# Nanobody replacements against a Brix domain protein

A lysine projecting from a helix marks this site on the probable Brix domain-containing ribosomal biogenesis protein of Thermoprotei. Every structure and binding effect described here is a model prediction, not an experimental result.

Target: MILITTSRRPSRRTRSFAKDLSKLIFSTYKINRGKLSLKGLLAEALLHKADKILIIETFKGNPGKMSLYKICEKKHDDKKDVDMILYAKIFLRGVVLTRDRNVKFCGYIKDYSIDFSECIEEPCENIIKIVRELFGDEEKNQNKHVIKIKKENDTYIISFRKAGGEDCGPLIKISKIFIYQDLCEKI

Starting nanobody: QVQLQESGGGLVQAGGSLRLSCAASGTTLKIFYMGWYRQAPGKERELVASIISGGRTNYADSVKGRFTISRDNAKNTVYLQMNSLKPEDTAVYYCAVAISRPGSEYSLSQYWGQGTQVTVSS

Predicted starting complex, target first:
């Protein structure tokens, strides 16, 4: 499960994008940020049994960045130590909300394949890693959705499609991505 | 060491009330949430109610309007007021707390109580 929230004082578009993502990514819980600290967010994630936190930040009235954290747990006899570890920063050139695209909502994406035929450089591989962290492993045999990753000029675009070829959901326009070492595996 | 002392469980008739309490001791660090989970025989443990630092509460749909969680910060104690109890509320109720860990804004420790039995007879 992924806990989805925003920065403090998010724009209307950032709230709408968080909502779009929460209806697209299977097994999510969206909360309002309010005045929650990072420890407060981690506490919320524990209460909802989330293993990841996605924070969407506003820049100049628009969604400008997503930060993906992994929750690492170390169990003891009478307690569990929990750490929130930054896994990725995703800088956004922009988003096109589902409602602005004249397309239908995709529903939750579970059985999907990734089409990266138009995106073959290193940032594309990093986007694929993030897609797998958010949506789970690809389905080899039978797919209900396609997640397409395409490079256009200096922008990486994620789009969604139903098995029948119909476009759905938002567009996510990425300028750059940073992936950090997954320290959770060392626990 | 952090210790959780649960009390207030027992046997009650349907429609009755119980008040659970859980006192956390053995720490001076900030407690970020206190809450109650329950586990009925043959079922998975589920969140019943929680209260975070700052006062926001969460409830399972099955208990909304009947159960009220509250917190006494001076005593590091959480209470669960359970009204209009139903036989379906029969379970072992576990207190859980999340406490700050020093040296990082990204770290907590979660502790559990031993559980207290609540039995609602028809």
């Amino acid at each position: 499960m992924i806990l989805i929230t925003t920065s403090r004082r998010p724009s209307r578009r950032t709230r709408s994008f968080a909502k779009d993502l929460s209806k697209l990514i299977f097994s999510t819980y969206k909360i309002n940020r309010g005045k929650l600290s990072l420890k407060g967010l981690l506490a919320e994630a524990l209460l909802h049994k989330a293993d990841k936190i996605l924070i969407i930040e506003t820049f100049k009235g628009n969604p400008g960045k997503m930060s993906l954290y992994k929750i690492c747990e170390k169990k003891h006899d009478d307690k569990k130590d929990v750490d929130m570890i930054l896994y990725a920063k995703i800088f956004l050139r922009g988003v096109v909300l589902t409602r602005d695209r004249n397309v239908k909502f995709c529903g939750y994406i579970k059985d999907y394949s990734i089409d990266f035929s138009e995106c073959i450089e290193e940032p594309c591989e990093n986007i694929i890693k993030i897609v797998r962290e958010l949506f789970g492993d690809e389905e080899k045999n039978q797919n209900k959705h396609v997640i397409k990753i395409k490079k256009e000029n200096d922008t990486y675009i994620i789009s969604f499609r139903k098995a029948g070829g119909e476009d759905c959901g938002p567009l996510i326009k990425i300028s750059k991505i940073f992936i950090y070492q997954d320290l959770c595996e060392k626990i | 060491q952090v210790q959780l002392q649960e009390s207030g469980g027992g046997l009650v008739q349907a429609g009755g009330s119980l008040r659970l309490s859980c006192a956390a001791s053995g720490t001076t660090l900030k407690i970020f949430y206190m809450g109650w989970y329950r586990q009925a025989p043959g079922k998975e443990r589920e969140l019943v109610a929680s209260i975070i630092s700052g006062g926001r509460t969460n409830y399972a749909d099955s208990v909304k309007g009947r159960f009220t969680i509250s917190r006494d910060n001076a005593k590091n104690t959480v209470y669960l007021q359970m009204n209009s109890l139903k036989p379906e509320d029969t379970a072992v109720y576990y207190c859980a707390v999340a406490i700050s860990r020093p040296g990082s804004e990204y770290s907590l420790s979660q502790y559990w109580g031993q559980g207290t039995q609540v039995t609602v007879s028809s």

Numbering runs sequentially along each chain, not by an antibody scheme. The lysine is target K39. The nanobody's CDR3 loop passes it and pairs backbone to backbone with a strand at target K80, V82 and M84, while CDR1 and CDR2 face the helix. Residues belong to the nanobody unless marked as the target's, and the starting sequence is the first working design.

## 1. R101W and Y106W

In CDR3, R101 forms a salt bridge with target D83 and touches target K39, D81 and V82, while Y106 rests on target L38 and M84. Predicted affinity decreases sharply. The mutant has no reliable placement; lost charge or added bulk could be responsible.

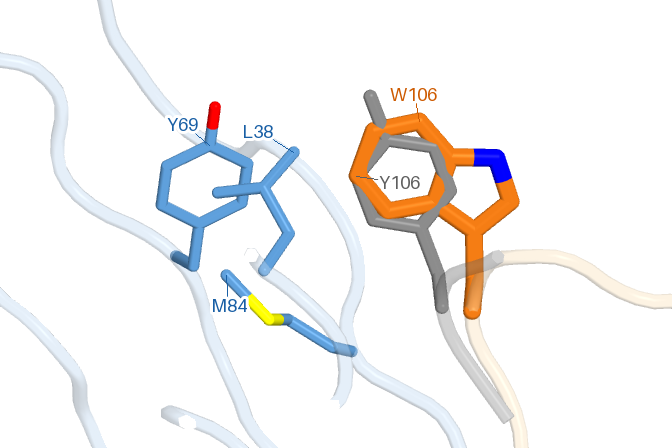
Y106W near target L38, Y69 and M84, with the old side chain gray, the new one orange and target residues blue. Each close-up shows one of several predicted models, with close polar atoms joined by dashes; a bond that most other predictions lack is treated as absent in the text.

## 2. S50R and Y111I

S50 in CDR2 touches target L47, and Y111 in CDR3 lies against target K79. The mutant comes out behind in the prediction. R50 adds a hydrogen bond to the backbone of target L46, but I111 only grazes target D78 and K79, so weaker packing may outweigh the gain.

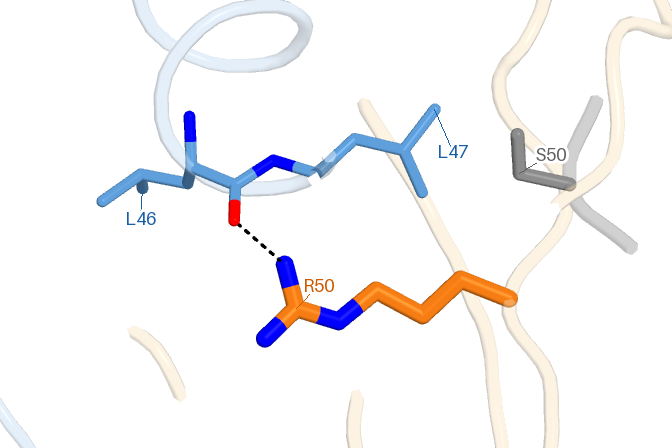
S50R beside target L46 and L47.

## 3. R101Q

Alone this time, R101 gives up its charge near target D81 and D83. Predicted affinity decreases. Q101 keeps only the backbone hydrogen bond to target K39, suggesting that this acidic patch favors a long, positive side chain.

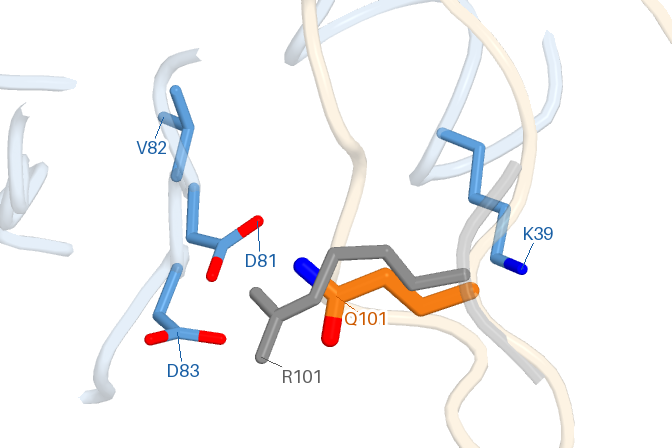
R101Q with target K39, D81, V82 and D83.

## 4. E105D and S107F

In CDR3, E105 touches target L38, and S107 hydrogen-bonds to target D83. The prediction puts this mutant far behind, without a dependable pose. Phenylalanine cannot supply serine's hydrogen bond and aspartate has less reach than glutamate, so either could contribute.

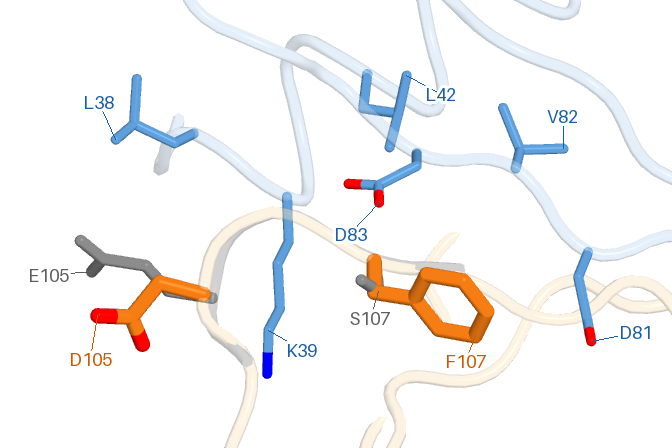
S107F and E105D near target L38, K39 and D83.

## 5. E105W and L108K

E105 borders target L38, while L108 in CDR3 nestles against target K39, L42 and A43 and pairs with the backbone of target V82. Predicted affinity decreases steeply, and the pose is uncertain. A charge in leucine's nonpolar niche is a plausible cause, though tryptophan may share the blame.

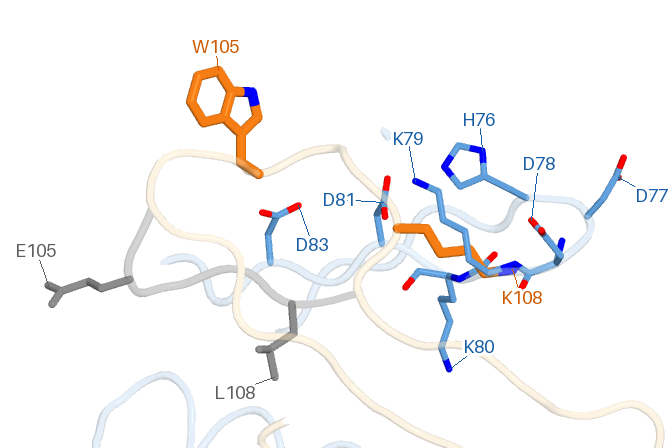
E105W and L108K laid onto the earlier pose, with target H76 through D81 and D83.

## 6. I52T

I52 in CDR2 only brushes target L36, E44 and L47. The mutant comes out ahead in the prediction and becomes the working design. T52 also makes only faint contact, with target E44 and L47, so the contacts do not explain the gain; a smaller, polar group may suit the nearby acid.

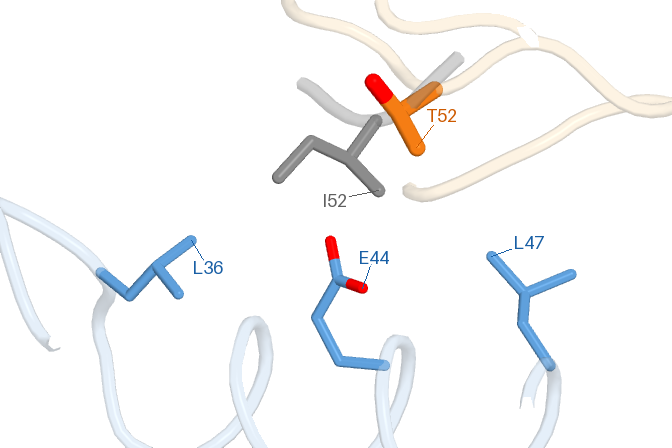
I52T near target L36, E44 and L47.

## 7. T52I and S109T

T52 skims target E44 and L47, and S109 in CDR3 hydrogen-bonds to target D81. Predicted affinity decreases. T109 keeps that bond and adds packing on target K79, so undoing the previous gain at position 52 is the likelier cost.

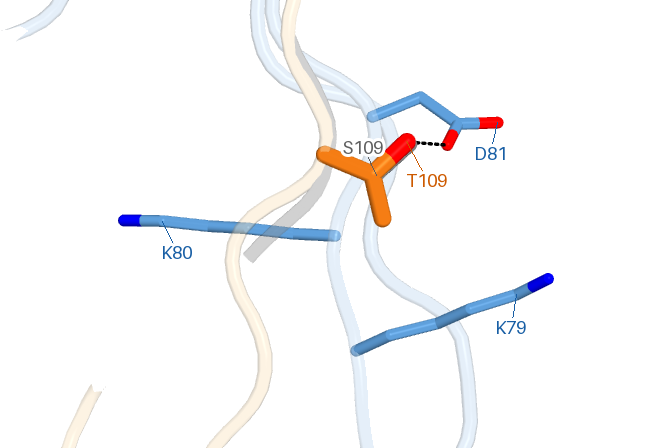
S109T beside target K79, K80 and D81.

## 8. F32L and S104R

F32 in CDR1 covers target K39, G40 and A43, while S104 in CDR3 bonds through its backbone to target K39. Predicted affinity holds about level, and neither replacement is kept. R104 gains a salt bridge with target D83, perhaps offset as L32 leaves target G40 and S100 loses its hydrogen bond to target K39.

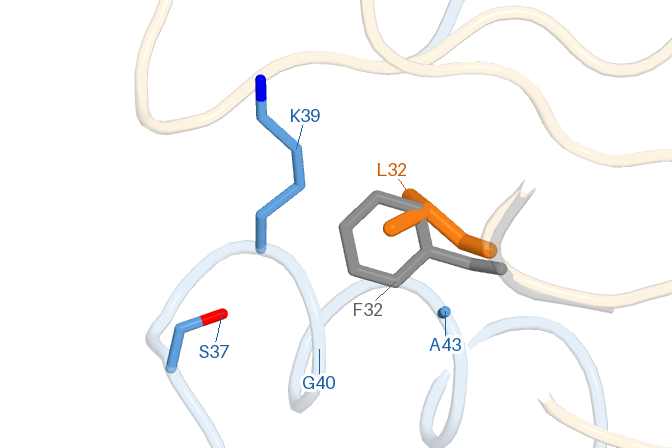
F32L with target S37, K39, G40 and A43.

## 9. F32I and L108R

Both old residues lie against the helix at target K39 and A43, with L108 also reaching target L42. This mutant falls far behind in the prediction. No convincing pose emerges, as with lysine at 108, again hinting that charge is unwelcome there, although F32I is not tested separately.

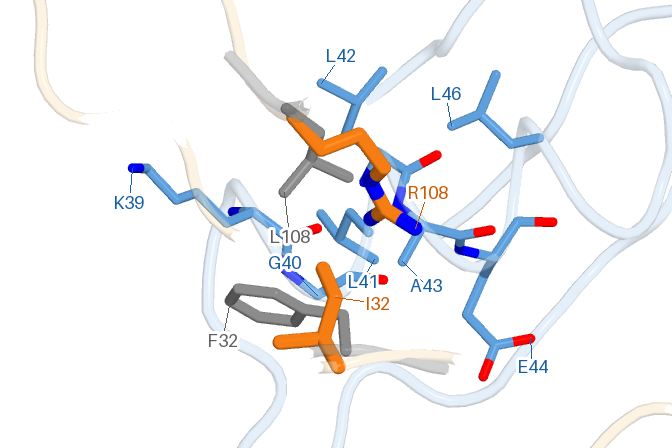
L108R and F32I laid onto the earlier pose, along target K39 through E44 and L46.

## 10. Y106V and Q110F

Y106 contacts target L38 and M84, and Q110 in CDR3 lies along target K80. Predicted affinity increases, and both replacements enter the working design. V106 additionally reaches target K39 and L42, F110 adds target L46 and V82, and both retain their backbone pairing. T52 now hydrogen-bonds to target E44. Fuller nonpolar packing between helix and strand probably helps, but neither replacement can be credited alone.

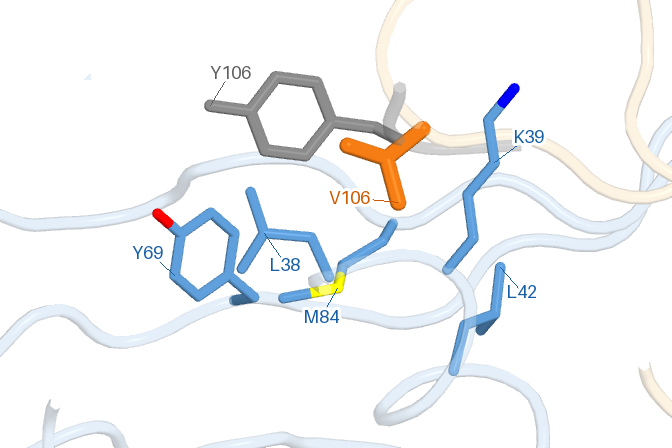
Y106V among target L38, K39, L42, Y69 and M84.

## 11. L108M

L108 now sits against target L42 and A43, its backbone still paired with target V82. Predicted affinity decreases greatly. M108 preserves these contacts and adds target K39, while T52 loses its hold on target A43 and E44. The contacts hardly explain so large a drop; leucine's branched shape may fit better than flexible methionine.

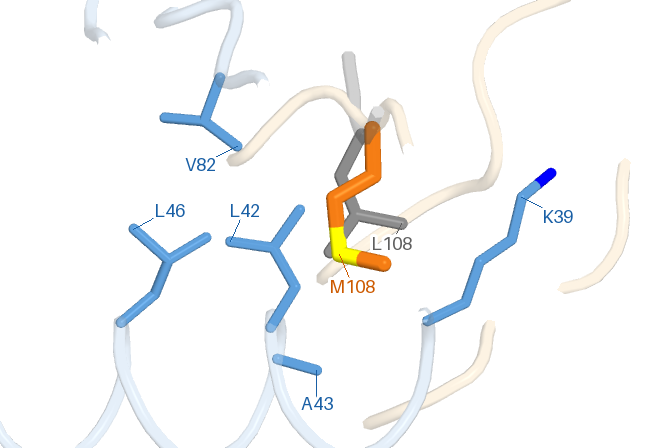
L108M with target K39, L42, A43, L46 and V82.

## 12. V106F and F110E

V106 touches target L38, K39, L42 and M84, and F110 spans target L46, K80 and V82. The prediction is essentially a tie, so the working design stands. F106 trades target K39 and L42 for target Y69. E110 gives up nonpolar packing but forms a salt bridge with target K80, which may compensate.

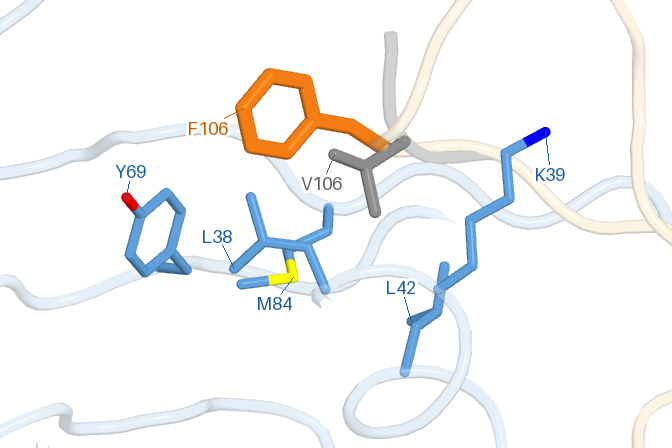
V106F among target L38, K39, L42, Y69 and M84.

## 13. R101K and F110M

R101 now forms its salt bridge with target D81, while F110 rests on target L46, K80 and V82. The pair comes out behind in the prediction. K101 retains the bridge, but M110 misses target L46. Packing lost without a compensating charge pair could explain this, as could lysine's narrower hydrogen-bonding options.

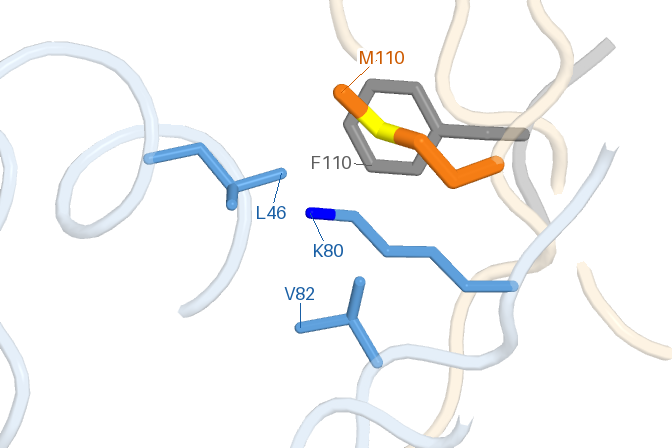
F110M near target L46, K80 and V82.

## 14. L108G

This replacement removes the side chain that meets target L42 and A43. Predicted affinity decreases drastically, and the model finds no trustworthy pose. Glycine probably leaves a cavity and loosens the backbone paired with target V82.

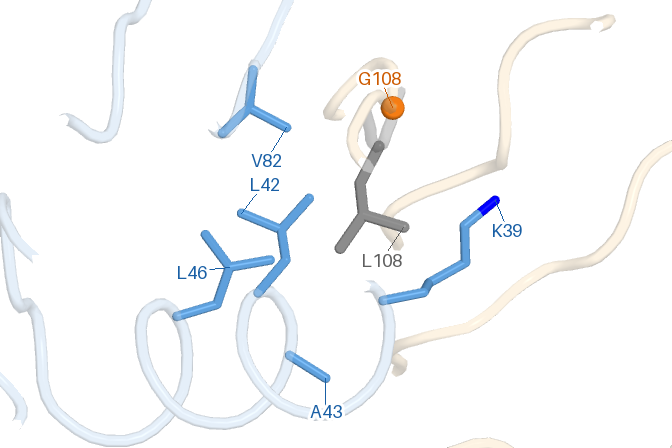
L108G with target K39, L42, A43, L46 and V82.

## 15. N58L and S104V

N58 in CDR2 touches target L47 and hydrogen-bonds to its backbone; S104 now has no steady partner. Predicted affinity is little changed, and both replacements are dropped. L58 keeps the packing without the bond, and V104 merely grazes target K39, suggesting some tolerance at these positions.

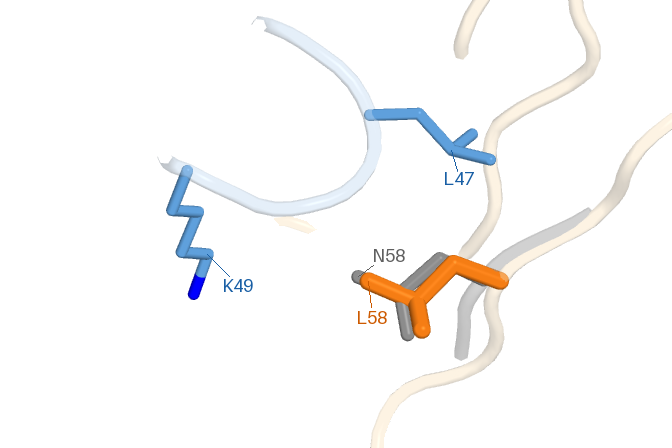
N58L beside target L47 and K49.

## 16. F32Y and S109T

F32 lies over target K39 and G40, and S109 hydrogen-bonds to target D81. This mutant comes out ahead in the prediction and becomes the working design. Y32 keeps the ring's contacts, while T109 retains the bond and also touches target K79. Threonine's extra methyl group and strand preference may help, but its share cannot be separated from tyrosine's.

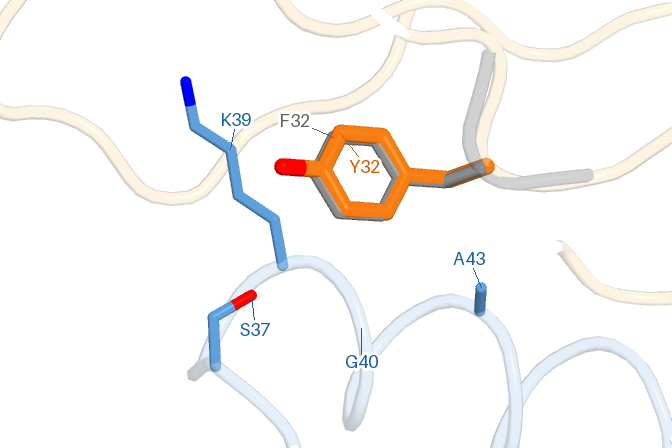
F32Y with target S37, K39, G40 and A43.

## 17. G54N

G54 in CDR2 has only glancing contact with target E44. Predicted affinity stays about the same, and glycine is retained. N54 lightly touches target L36 and E44, and R56 gains a hydrogen bond to target Y29, apparently to little effect.

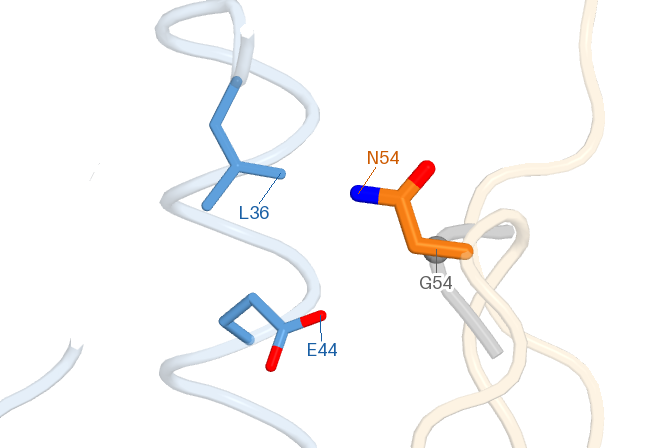
G54N near target L36 and E44.

## What the target favors

The best design is mutant 16, carrying F32Y, I52T, Y106V, S109T and Q110F. Its modelled interface is confident, and it comes out far ahead of the start in the prediction.

Final nanobody: QVQLQESGGGLVQAGGSLRLSCAASGTTLKIYYMGWYRQAPGKERELVASITSGGRTNYADSVKGRFTISRDNAKNTVYLQMNSLKPEDTAVYYCAVAISRPGSEVSLTFYWGQGTQVTVSS

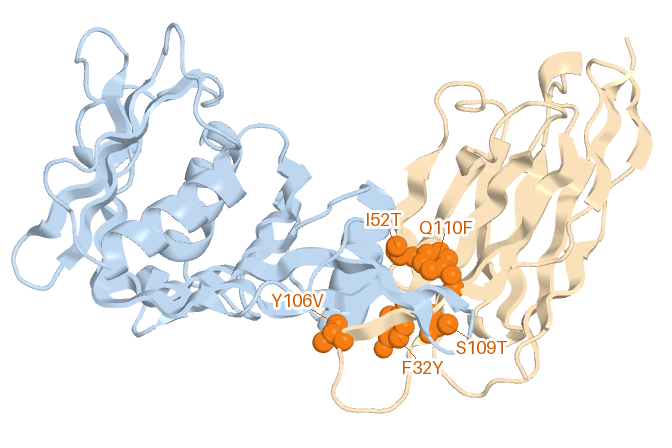
The final complex, with the target pale blue, the nanobody pale orange and side chains that differ from the start as orange spheres.

The predictions favor a CDR3 that pairs with the target strand through positions 106, 108 and 110, with leucine at 108 against target L42 and A43. Valine at 106 with phenylalanine at 110 extends the nonpolar packing, though phenylalanine with glutamate does about as well. Target D81 and D83 appear to suit arginine at 101 and small hydroxyl side chains at 107 and 109.

Along the helix, the favored design places tyrosine at 32 over target K39 and G40, and threonine at 52 beside target E44, which also forms a salt bridge with R56. Positions 54, 58 and 104 look more permissive.

The predictions argue against losing the charge at 101, restoring isoleucine at 52 and, above all, replacing L108: methionine and glycine each fall far behind, as do both paired mutants that put a charge there.